The starting design is an 81-residue helical minibinder, set against the loops and strands of a UDP N-acetylglucosamine O-acyltransferase C-terminal domain-containing protein from a Gammaproteobacteria bacterium. All structures here are computer models, and the binding effects are predicted from them, not measured.

Target: MAHDCVLGDDVVMANFASLAGHVRVGSHVTMAGFSGAHQFCRIGDYGFVGIYAGITRDVPPYVLVAGQPPRPRGVNVIGLRRHGFTPPQRANIERAYRTLYRKELSRAEATEIIAEAAREQPELTPMTEFLAESGRGLLR

Starting binder: HHEFRIQLQRLIIFIQAILQKVKEAGDGKYSKELSDRLQQILEMAKNAKSQSELTRIMDLLVSAVEKEFEKNPEVMLLAVQ

The binder's first helix lays R10 and F14 against target F16 and F34. Its third helix gathers L61, V62 and V65 around target I51, while its tail forms backbone hydrogen bonds with target G33 and N15. Each design modifies the incumbent, the best so far, and all substitutions are in the binder.

## Position 10

Does R10Q compromise binding? Yes, predicted binding weakens. R10 lies against target F16 and F34, whereas glutamine reaches only F16, and binder F14 loses that ring too. Arginine's longer side chain probably covers this aromatic patch better.

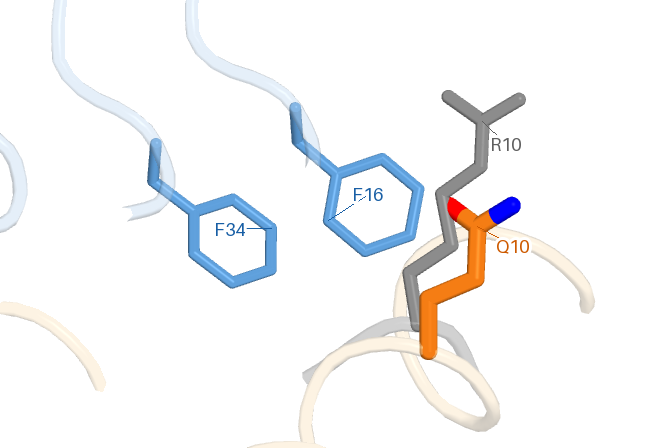
R10Q beside target F16 and F34, with the old side chain gray, the new one orange and target residues blue. Throughout, dashed lines are the polar contacts of just the one model drawn; a bond that most other predictions lack is treated as absent in the text.

## Helices and tail

What's the likely effect of combining R10Q, D59K, V80A and Q81N? A predicted loss in binding. Q10 again misses target F34, and position 59 stays peripheral. A80 keeps target F48 but gives up T30 and A32, while N81 loses the hydrogen bonds to target N15. New contacts from binder Q7 and L77 apparently cannot compensate.

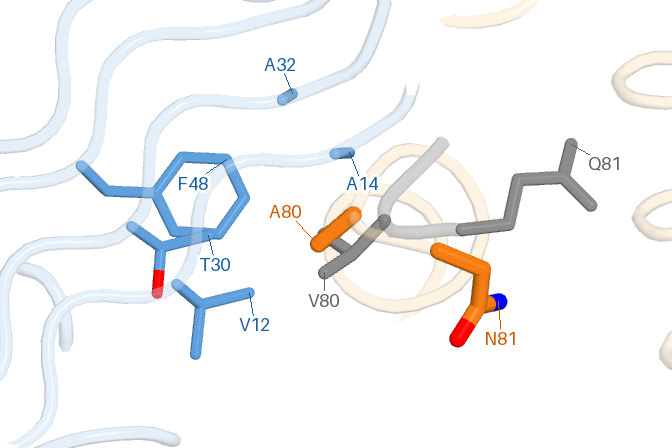
V80A and Q81N with target V12, A14, T30, A32 and F48.

## Position 81

Would you expect Q81S to destabilise the complex? Yes, it is likely destabilised. Serine only grazes target A14, and the hydrogen bonds to target N15 disappear. Those bonds use the binder's backbone, so the glutamine side chain may help position the tail.

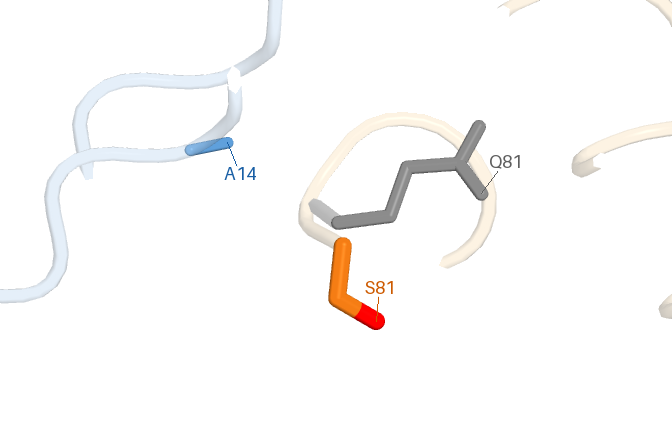
Q81S beside target A14.

## Around the fourth helix

Is F69N with L77K, A79V and Q81E a gain, a loss or neutral? A large predicted loss. In the incumbent, F69 rests on target L64 and R73, and A79 and Q81 fasten the tail. The variant cannot be placed reliably, so its contacts offer no explanation and no single substitution can be blamed.

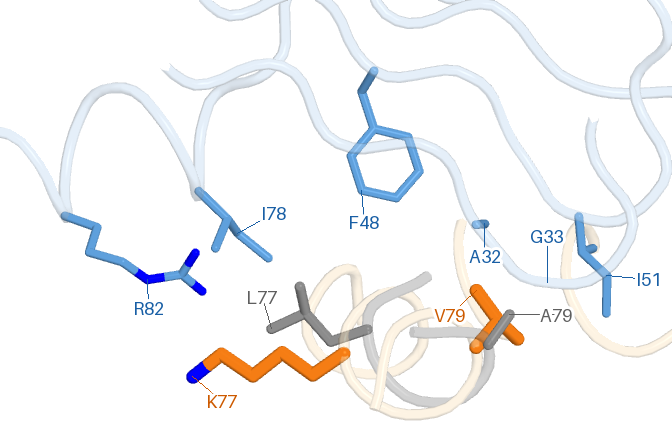
A79V and L77K with target A32, G33, F48, I51, I78 and R82.

## Position 79

Can you tell whether A79T compromises binding? It doesn't; it is predicted to strengthen it. Threonine keeps alanine's backbone hydrogen bond to target G33 and its contact with I51, while binder L77 settles against target I78 and R82. The branched side chain may seat this helix more snugly. This design becomes the incumbent.

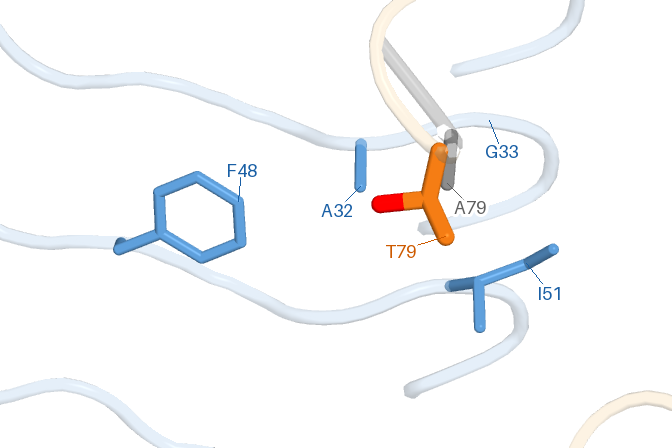
A79T among target A32, G33, F48 and I51.

## First and third helices

What are L11F, D59P, L61R and E66D likely to do together? They are expected to weaken binding greatly. No trustworthy arrangement emerges, leaving only general chemistry as a guide. Proline may disrupt the third helix, arginine brings charge to where L61 meets target I51, and aspartate shortens the side chain that pairs with target R73.

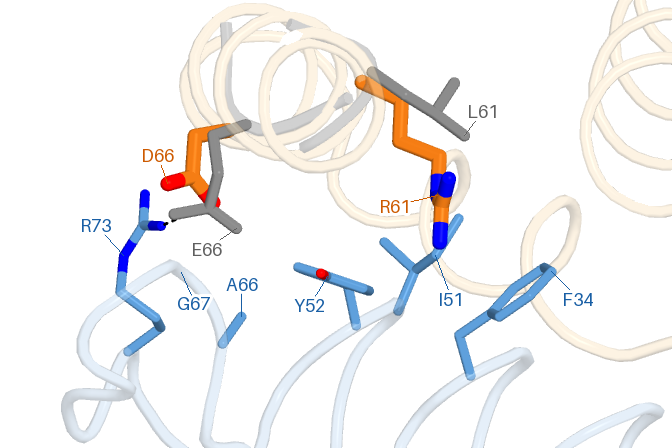
E66D and L61R with target F34, I51, Y52, A66, G67 and R73.

## Position 69

Should F69Y destabilise the complex? No, stability likely stays about the same. The ring still rests on target L64, though it leaves R73. The added hydroxyl brings no evident benefit, and the incumbent keeps phenylalanine.

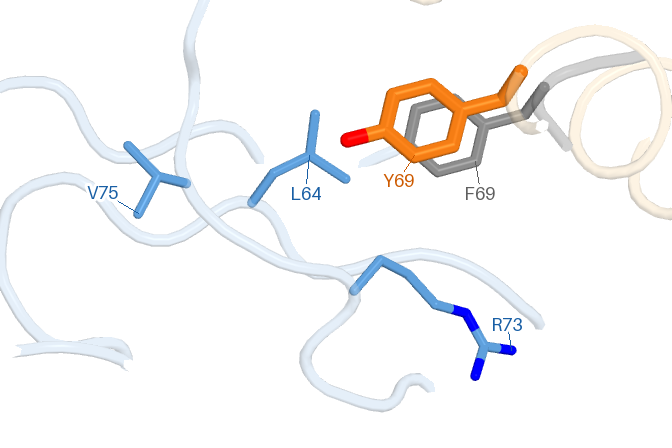
F69Y near target L64, R73 and V75.

## Position 77

How would you label L77I: gain, loss or neutral? Neutral, by prediction. Leucine touches target I78 and R82, while isoleucine retains only R82. This spot seems to tolerate a differently branched hydrophobic residue, but L77 stays.

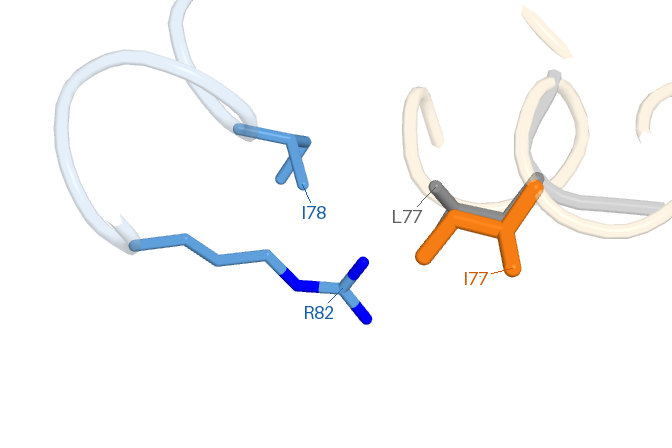
L77I beside target I78 and R82.

## Positions 7, 57, 66 and 81

Do Q7F, I57T, E66L and Q81N together compromise binding? No, predicted binding is about unchanged. F7 gains a contact with target F34, and L66 replaces the salt bridge to target R73 with packing. N81 keeps a backbone bond to target N15, and position 57 remains off the interface. Binder F14 loses target N15 and F16, so gains and losses may cancel. The incumbent stands.

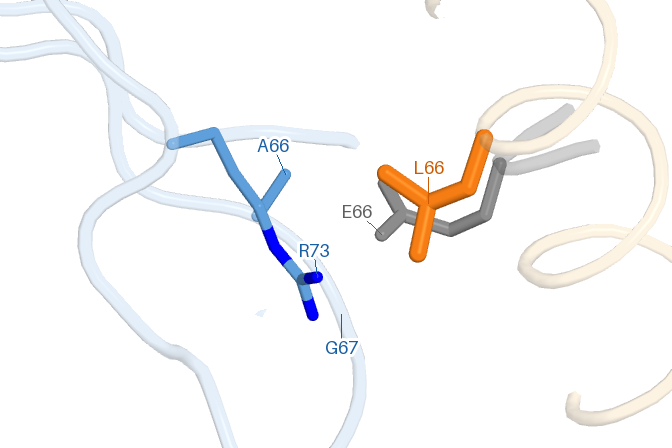
E66L with target A66, G67 and R73.

## Position 61

What's the likely effect of L61E? A drop in predicted binding. Glutamate still touches target I51 and even hydrogen-bonds to Y52, but binder M58 loses target F34 and binder V62 loses target I51. The new bond probably cannot repay the cost of putting a charge in this hydrophobic cluster.

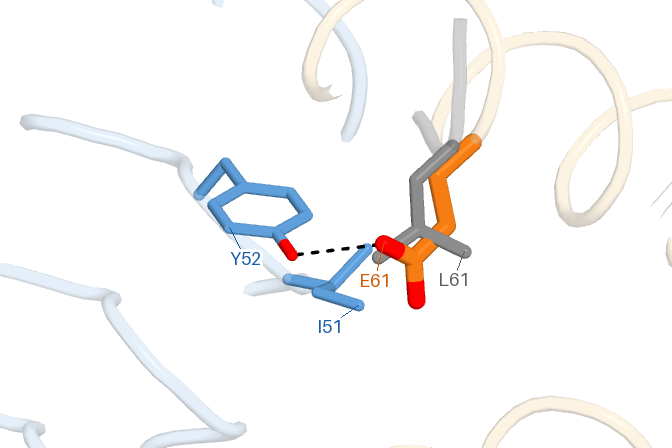
L61E beside target I51 and Y52.

## Phenylalanine at 11

Would you expect L11F to destabilise the complex? Yes, the modelled complex is less stable. Leucine only brushes target F34. Phenylalanine leans on target Y52 instead, and binder M58 loses its own contact with F34, suggesting that the ring disturbs neighbouring packing.

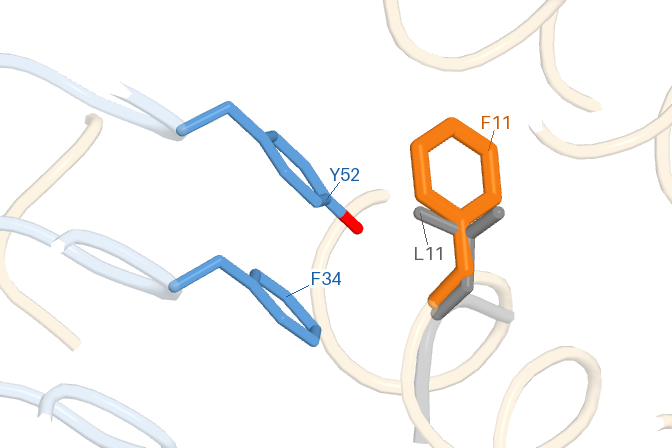
L11F with target F34 and Y52.

## Position 66

Gain, loss or neutral for E66Q? The prediction is neutral. Glutamine stays against target A66 and G67 but gives up the salt bridge to R73, which suggests that this charge pair adds little overall. The substitution is not carried forward.

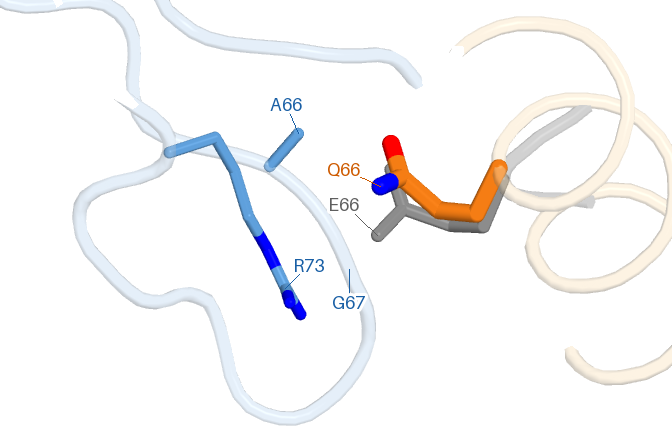
E66Q near target A66, G67 and R73.

## Tyrosine at 11

Does L11Y compromise binding? No, binding is expected to stay about level. Tyrosine turns leucine's glancing contact with target F34 into packing, and binder M58 keeps its hold there. That may explain why it fares better than phenylalanine, despite their similar bulk. The incumbent retains L11.

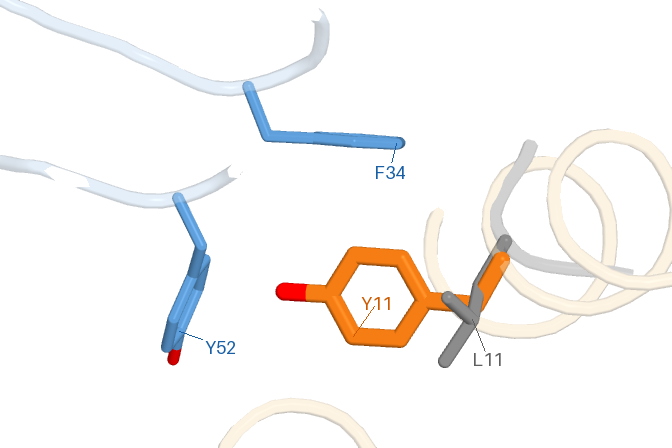
L11Y with target F34 and Y52.

## Position 14

What is F14Y likely to do? Nothing much to predicted binding. Tyrosine keeps target G33, F34 and I51 and adds a hydrogen bond to the G33 backbone, but loses N15 and F16. The trade appears even, and F14 stays.

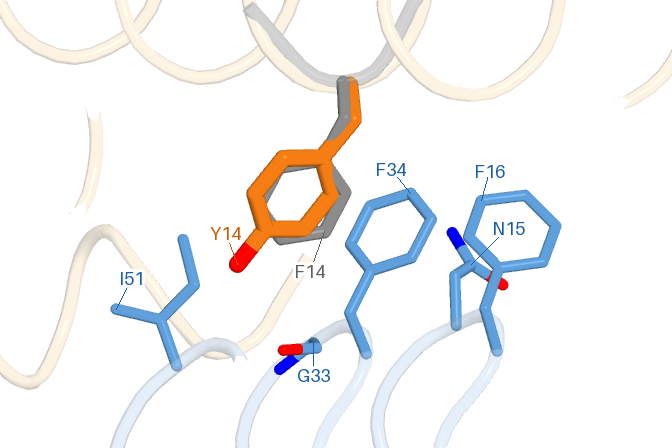
F14Y among target N15, F16, G33, F34 and I51.

## Positions 1, 6, 7 and 66

Would H1S, I6T, Q7F and E66L together destabilise the complex? No, it is likely stabilised. Where Q7 has no lasting contact, F7 lies against both target F16 and F34, although binder F14 lets go of target N15 and F16. L66 packs against target A66 and R73 in place of the salt bridge. Positions 1 and 6 have no steady target partner before or after.

Added hydrophobic packing is a plausible cause, but no substitution is isolated, and Q7F and E66L bring no net gain alongside I57T and Q81N. All four substitutions, H1S, I6T, Q7F and E66L, join A79T in the new incumbent.

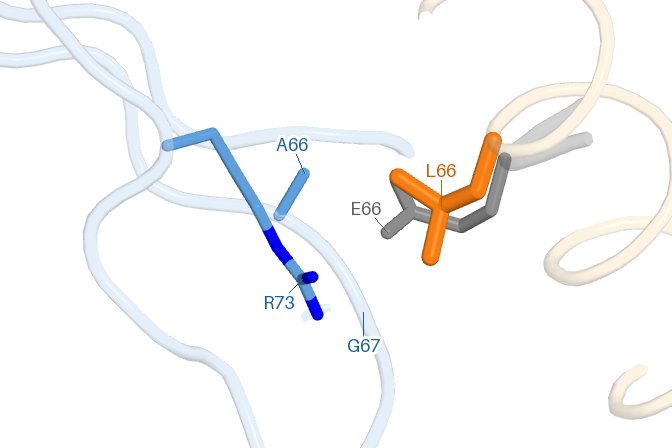
E66L beside target A66, G67 and R73.

## Position 62

Would you call V62Y a gain, a loss or neutral? A large loss in predicted binding. Valine fits against target I51, Y52 and G67. Tyrosine keeps the latter two and hydrogen-bonds to the backbone of target Q68, but abandons I51, while binder M76 loses target L64. The ring is probably too bulky for this site.

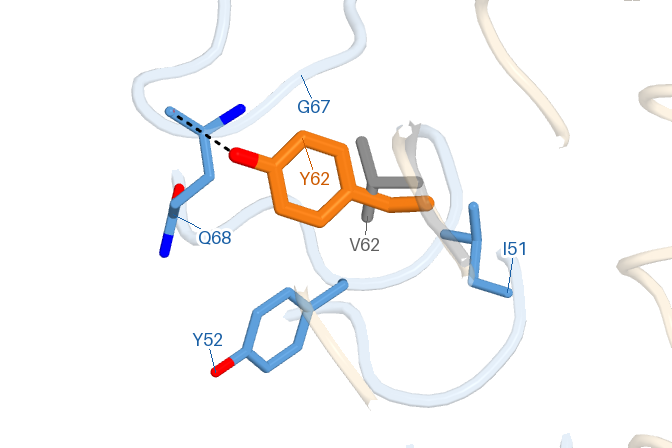
V62Y with target I51, Y52, G67 and Q68.

## What the target wants

The best design carries H1S, I6T, Q7F, E66L and A79T, and its predicted binding is far better than the starting design's.

Final binder: SHEFRTFLQRLIIFIQAILQKVKEAGDGKYSKELSDRLQQILEMAKNAKSQSELTRIMDLLVSAVLKEFEKNPEVMLLTVQ

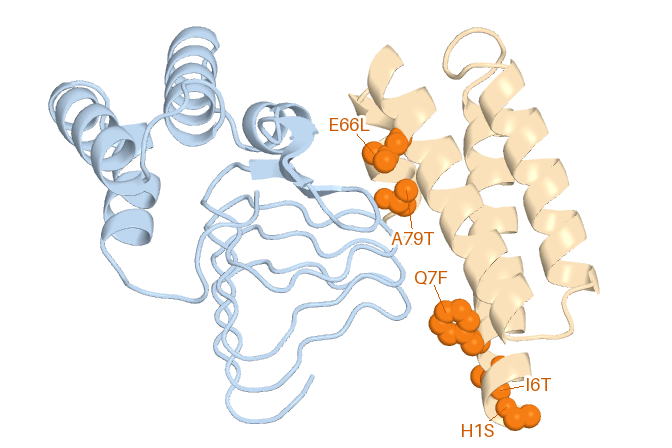
The final complex, with the target pale blue, the binder pale orange and side chains that differ from the start as orange spheres.

The predictions favor a hydrophobic centre, with binder F14, M58, L61, V62 and V65 covering target F34, I51 and Y52. Leucine is preferred to glutamate at 61, and compact valine to tyrosine at 62. Beside target F16, they favor arginine at binder position 10 and, as part of a combination, phenylalanine at 7. Binder positions 14 and 69 accept phenylalanine or tyrosine, and 66 needs no charge.

Toward the tail, they favor leucine or isoleucine at 77, threonine at 79 and glutamine at 81, with backbone hydrogen bonds to target G33 and N15 intact. They argue against serine at 81, phenylalanine at 11, and charge or excess bulk beside target I51, even when it brings a new hydrogen bond.